Biochemist: The target is PhnG, a protein of the phosphonate C-P lyase system: MSERLLQVESSVEVNMKKTTSRNAWMAVLAHSPVSELEQQWASMPKPRFQWIRRPEHGAVMLRGCVGRTGMIFNLGEASVTRCTLQIETGEIGIAYVLGRGKRHAALAAVFDGLMQHEQRNGGDVFSSLIDRLQRRLDEQTRETTTQTFMSKVDFFMVGQGGGSK

The starting binder is a nanobody, numbered sequentially along its chain: QVKLEESGGGSVQAGGSLRLSCAASGHISSTYTMGWFRQVPGKEREGVARISSRGTKKWYADSVRDRFTISQDNAKNTVYLQMNSLKLEDTAIYYCTLEEYDEDGFPLRNEVWGQGTQVTVSS

Predicted structure:
Amino acid sequence: MSERLLQVESSVEVNMKKTTSRNAWMAVLAHSPVSELEQQWASMPKPRFQWIRRPEHGAVMLRGCVGRTGMIFNLGEASVTRCTLQIETGEIGIAYVLGRGKRHAALAAVFDGLMQHEQRNGGDVFSSLIDRLQRRLDEQTRETTTQTFMSKVDFFMVGQGGGSK
Amino acid sequence: QVKLEESGGGSVQAGGSLRLSCAASGHISSTYTMGWFRQVPGKEREGVARISSRGTKKWYADSVRDRFTISQDNAKNTVYLQMNSLKLEDTAIYYCTLEEYDEDGFPLRNEVWGQGTQVTVSS
């Protein structure tokens, strides 16, 4: 039971760029500081898009496990913000961001759409962004691993899309 | 409808300086950013610098950081780009842009672009 939760986190980790997985780059966009997304936004012409679902706040249930074979239990609620949009070239961008950052969710959704467009049409602007952001997240993980090694909890996939058990 | 007018472009020798101005007119929301893009013929437009409407947040491209300074006159809805230590590769058409946001920080309208002003740096 608890092993599965930890393994879900591992499956989203350092090797995300090897899997062409949309879930992988969506996680990078959601976990990165919004300031990094703002820097990319500031550097580029602004694409047109239309809302399918405007950013909305919600709550997700955090779950934990006691040890490797312990029972799953609820740790509490966390705020989440989600949105859905369509960029002018047609791709549907989606974001789920922990917390109440509507701007963060919007930028993540736009970049999700742009990454899909790039994958189909060539280019490396957004794949380079994702790689850079992943490296920054990996640095953050190493800096905090010693102090949080035994108490990691995976918050993704619990409240919206049916996370792994 | 917001309109943007750039001025201050021209020719200068490498190592020299220029100052670009961009004045926004029309009705503008209370939250917006203004900034500059540049384009070398045959290449994609690239961001140069951007500043928030209150002047508290600034962004610069790595290629111009430490050489260019963006500033604003909030009373006149005008931004300035002071370009020092100019290099040959800074030769481009410079466009002023403005992006408006609503209270939630979402883009309110399409980004507005000026007509552009030529900057030419010669050796």

Where do they meet?

Structural biologist: Every structure and outcome here is a computed prediction, not a measurement. The nanobody's framework and CDR2 cover a helix and loop around target residues Q39 to P45. CDR3 lies along the target's W41, K46, R48, F49 and W51, reaching a helix that carries K102 and R103.

Biochemist: Each round is compared with the best design so far, the reference. What do R50→W and W59→T do in CDR2?

Structural biologist: Binder R50 rests on target A42, near the like-charged K46, while W59 covers target Q39, A42 and S43. Predicted affinity is much lower. The nanobody binds in a different orientation, and neither new residue keeps a steady contact. Losing the broad tryptophan surface may matter, but the substitutions aren't separated.

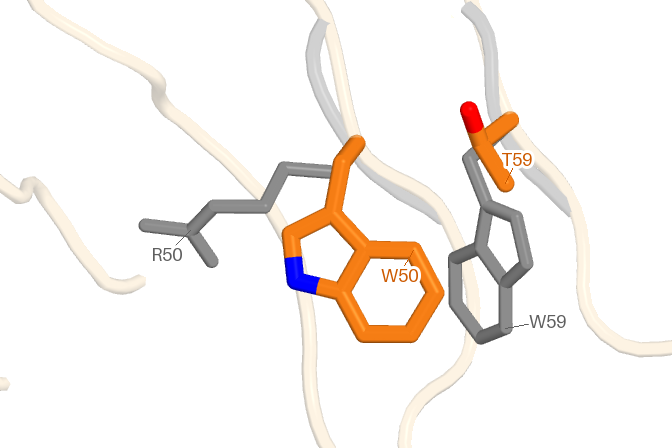
R50→W and W59→T, with the old binder laid onto the new pose; old side chains are gray, new ones orange, and target residues, absent here, blue. Throughout, dashed lines are the polar contacts of just the one model drawn; a bond that most other predictions lack is treated as absent in the text.

Biochemist: What about G105→I with P107→G in CDR3?

Structural biologist: The G105 backbone hydrogen-bonds to target R103, and P107 sits against target F49. The pair is predicted to weaken binding greatly. No reliable placement emerges, so contacts can't explain it, though moving the flexible glycine and removing a rigid proline could reshape the loop.

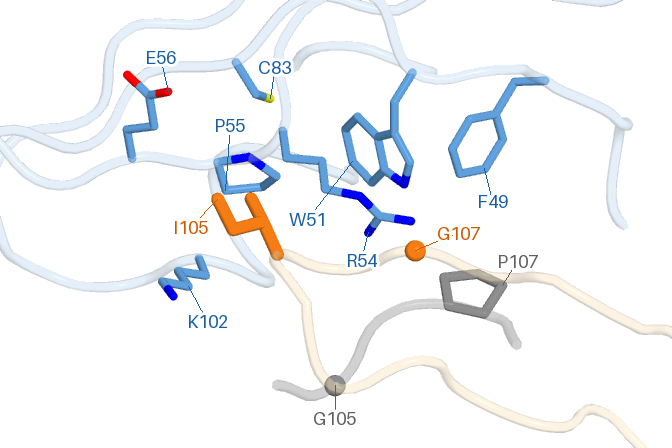
G105→I and P107→G on the earlier pose, near target F49, W51 and K102.

Biochemist: And Y101→L with P107→L?

Structural biologist: Y101 only grazes target W41 and R103, and P107 has its contact with target F49. The modelled interaction gets stronger, making this the reference. L101 brushes target R103, and L107 brushes target K46 and F49. Such faint contacts don't explain the gain.

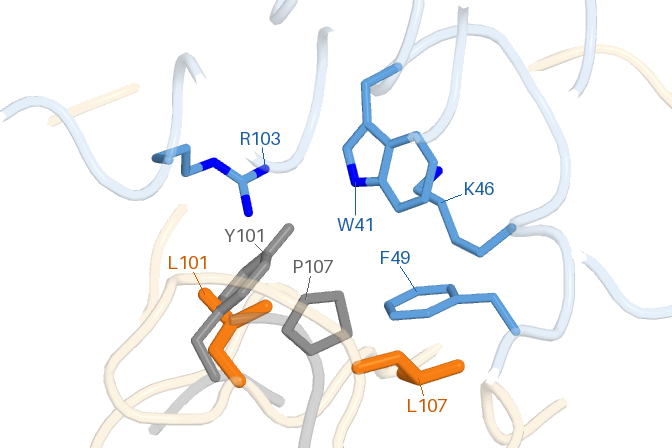
Y101→L and P107→L beside target W41, K46, F49 and R103.

Biochemist: With those leucines in place, how do W59→S and F106→M fare?

Structural biologist: W59 starts out on the target helix, and F106 now lies against target W51 and A106. The predicted effect is strongly negative, with no dependable binding geometry. Removing aromatic rings from separate parts of the interface may cost too much packing.

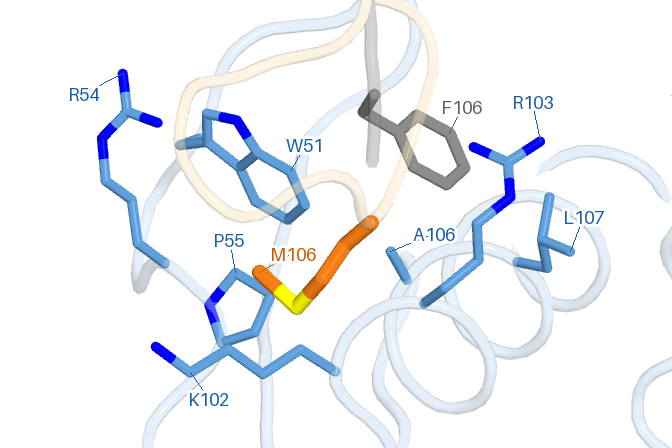
F106→M on the earlier pose, near target W51, P55 and A106.

Biochemist: What happens with D104→L and F106→L?

Structural biologist: D104 forms salt bridges with target R54 and K102, beside F106 on target W51 and A106. This pair is predicted to destabilize the complex severely. L104 finds no lasting partner, while L106 meets target P55, K102 and R103. Binder E99 gains a salt bridge to target K46, but that probably can't offset losing the aspartate from a basic patch.

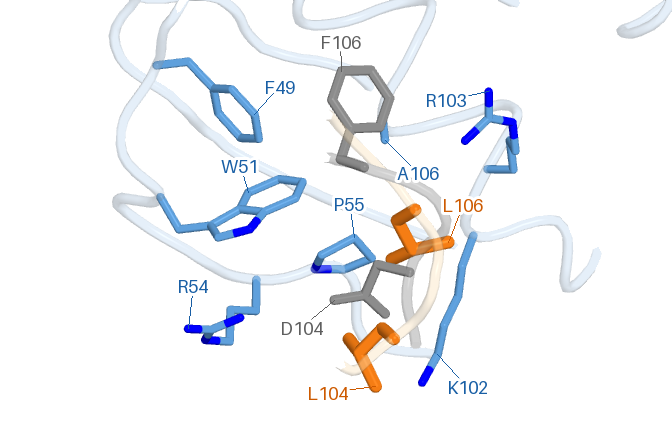
D104→L and F106→L with target W51, R54, P55, K102 and R103.

Biochemist: And D104→N with E111→R?

Structural biologist: D104 has those salt bridges, and E111 lies against target K46, hydrogen-bonding to its backbone. Predicted affinity falls sharply, and the nanobody can't be placed with confidence. Neutralizing one acid and reversing the other's charge plausibly suits this positive surface poorly.

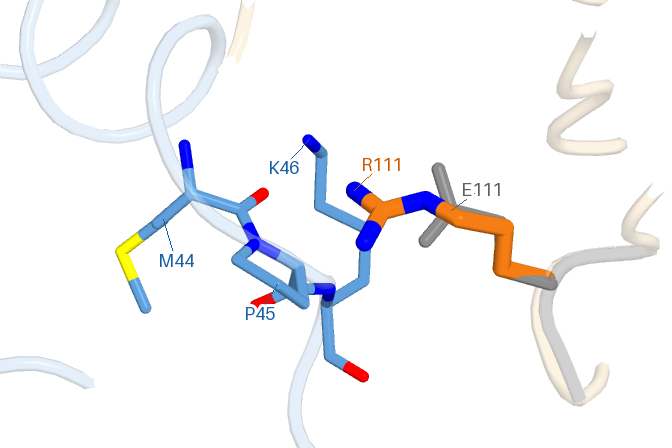
E111→R on the earlier pose, beside target M44, P45 and K46.

Biochemist: What does N110→P do?

Structural biologist: N110 touches target R48 and hydrogen-bonds to it. Predicted affinity is essentially unchanged, so the reference keeps N110. Proline retains the contact without the hydrogen bond, and binder L107 settles against target K46. That bond seems dispensable.

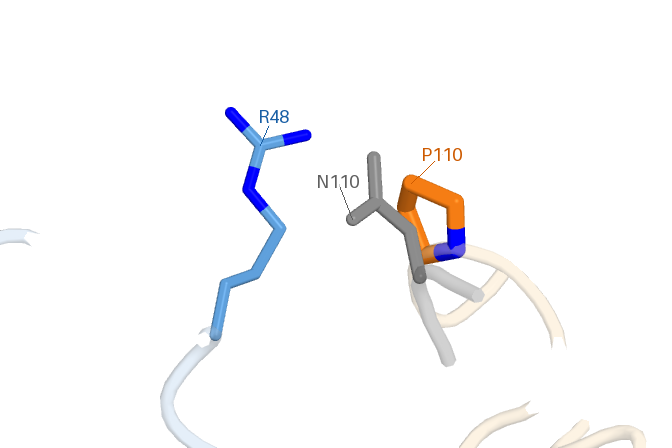
N110→P next to target R48.

Biochemist: What about F106→L alone?

Structural biologist: The ring contacts target W51 and A106. This substitution is predicted to strengthen binding, and it joins the reference. L106 nestles against target W51 and P55, and binder D104 gains packing with target K102, though N110 loses its hydrogen bond. A smaller, branched hydrophobe may fit better here. It also points to D104→L as the damaging half of that earlier pair.

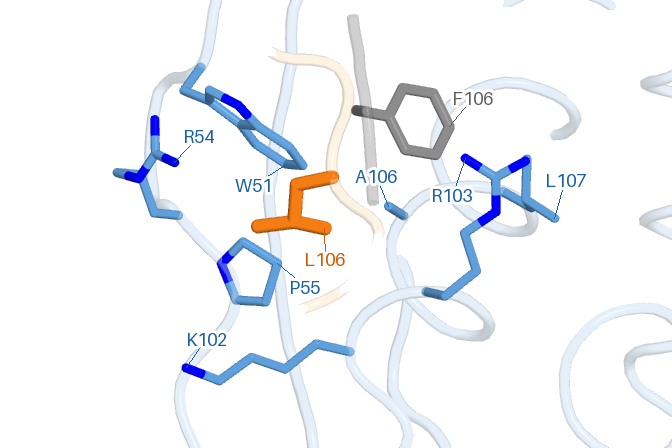
F106→L among target W51, P55, K102 and A106.

Biochemist: And G105→E on that background?

Structural biologist: G105 still has its backbone bond to target R103. The modelled interaction gets much weaker. E105 holds no steady contact, and the L106 backbone takes over that bond. Binder E99 leaves target W41 and forms a salt bridge with K46, suggesting that this loop accommodates glutamate by rearranging unfavorably.

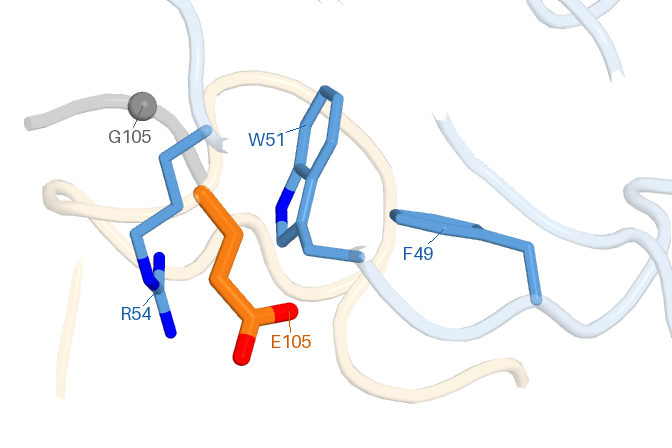
G105→E near target F49, W51 and R54, with the old binder laid onto the new pose.

Biochemist: How does D104→S fare?

Structural biologist: In this reference, D104 lies against target K102 and forms a salt bridge with it. Predicted affinity is far lower. The binder shifts, S104 has no stable partner, and E99 again loses target W41. Serine is polar but uncharged, so it probably can't anchor the loop to the lysine.

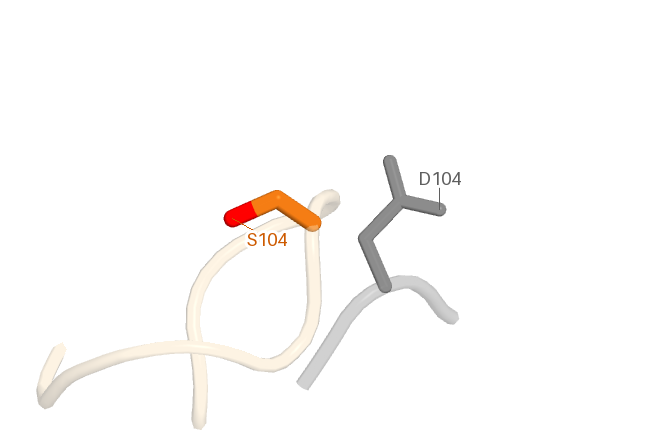
D104→S, with the old binder laid onto the new pose.

Biochemist: What if D104→S and G105→E come together?

Structural biologist: The old residues hold target K102 and R103, respectively. The predicted effect is strongly negative. S104 is disengaged, E105 only skims target R103, and E99 loses target W41. An acid one position along apparently can't stand in for D104.

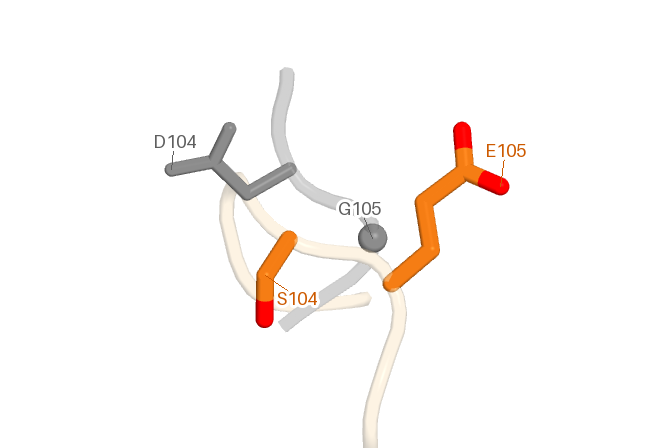
D104→S and G105→E, with the old binder laid onto the new pose.

Biochemist: What about L106→P with L107→I?

Structural biologist: Binder L106 rests on target W51 and P55, and binder L107 on target F49. The pair is predicted to weaken binding. P106 moves to target K102 and R103, while I107 spreads over a patch including target W41, F49 and W51. However, D104 loses its packing and G105 its backbone bond, which may outweigh the broader hydrophobic contact.

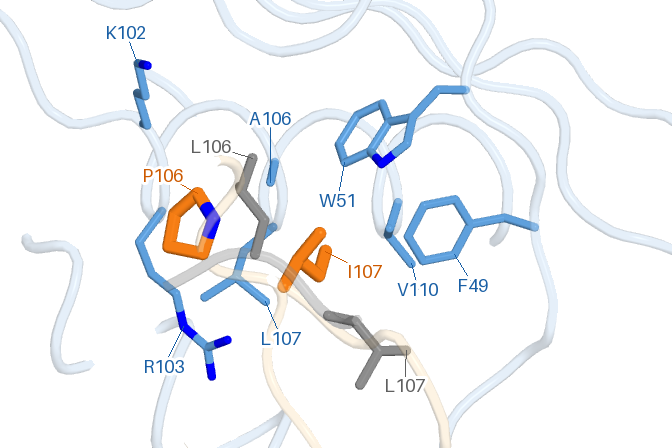
L106→P and L107→I with target F49, W51, K102 and R103.

Biochemist: And D104→A with L106→R?

Structural biologist: D104 pairs with target K102, and L106 covers target W51 and P55. Predicted affinity is lower. A104 scarcely reaches target K102, R106 lies against that lysine instead of the hydrophobic patch, and G105 loses its backbone bond. Both charge and packing look less suitable, though their shares are unclear.

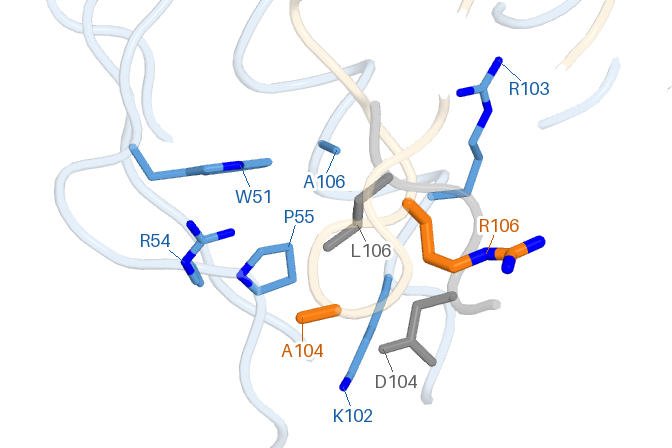
D104→A and L106→R near target W51, P55 and K102.

Biochemist: What does the reversal L101→Y do?

Structural biologist: L101 makes just a glancing contact with target R103. Tyrosine is predicted to destabilize the complex. It hydrogen-bonds to target W41, while binder E99 loses its own bond and packing there. Tyrosine may compete with E99 in this version of the loop, although the two coexist in the starting design.

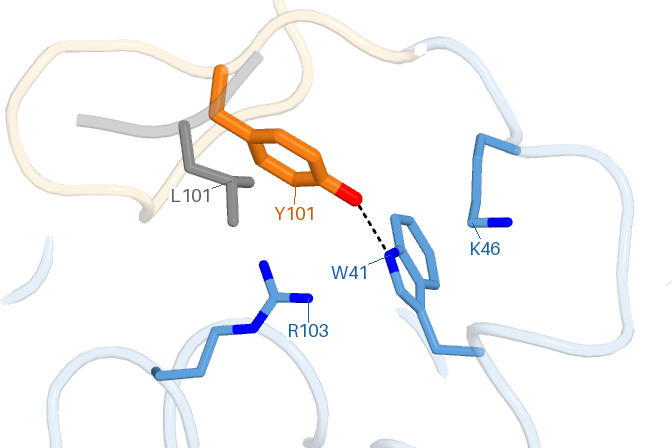
L101→Y beside target W41, K46 and R103.

Biochemist: And G105→E with L107→P?

Structural biologist: G105 bonds through its backbone to target R103, and binder L107 leans on target F49. Predicted affinity is higher, and both substitutions enter the reference. E105 and P107 preserve those contacts, and W59 gains packing against target Q39. Since G105→E alone is strongly unfavorable, its effect depends on position 107. Proline may hold the loop in a shape that accommodates glutamate.

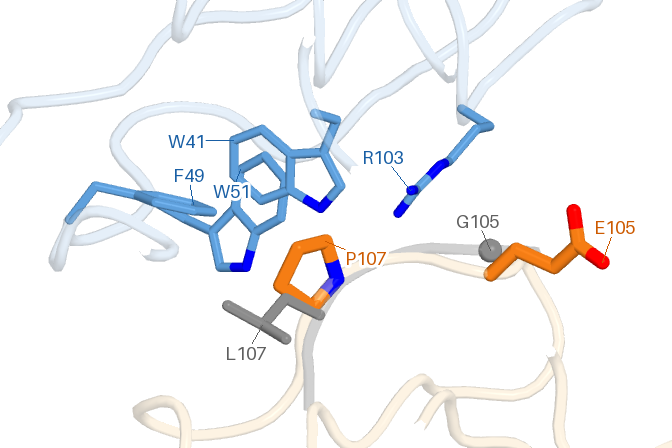
G105→E and L107→P with target W41, F49, W51 and R103.

Biochemist: Which design is best overall?

Structural biologist: That one, which differs from the start by Y101→L, G105→E and F106→L. Its interface is confidently modelled, and its predicted affinity is much higher than the starting design's. Its sequence is: QVKLEESGGGSVQAGGSLRLSCAASGHISSTYTMGWFRQVPGKEREGVARISSRGTKKWYADSVRDRFTISQDNAKNTVYLQMNSLKLEDTAIYYCTLEELDEDELPLRNEVWGQGTQVTVSS

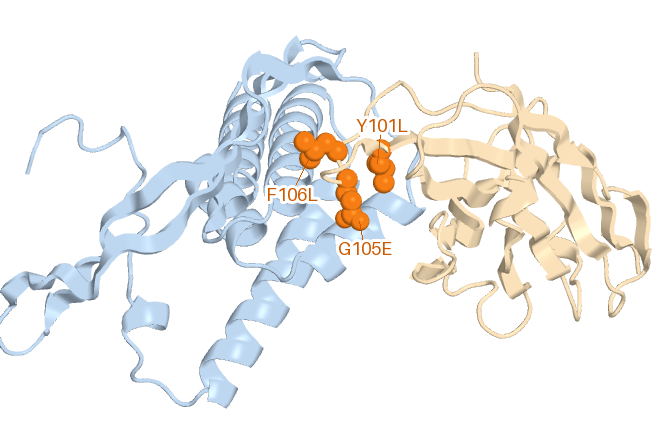
The final complex, with the target pale blue, the binder pale orange and side chains that differ from the start as orange spheres.

Biochemist: So what does this target want from a binder?

Structural biologist: The predictions favor an acidic CDR3 with well-placed hydrophobic residues. That means aspartate at 104 for target K102, leucine at 106 for target W51 and P55, and a backbone bond from 105 to target R103. Glutamate at 105 is favored alongside proline at 107, which sits on target F49. Leucine is preferred to tyrosine at 101, while 110 tolerates proline.

The best model also keeps E99 on target W41, E111 on target K46, and the aromatic F37, W59 and W113 over the target's Q39 to P45 stretch, though no round isolates them. The predictions argue against removing the charge at 104, combining E105 with leucine at 107, or trading established contacts for new ones that rearrange the loop.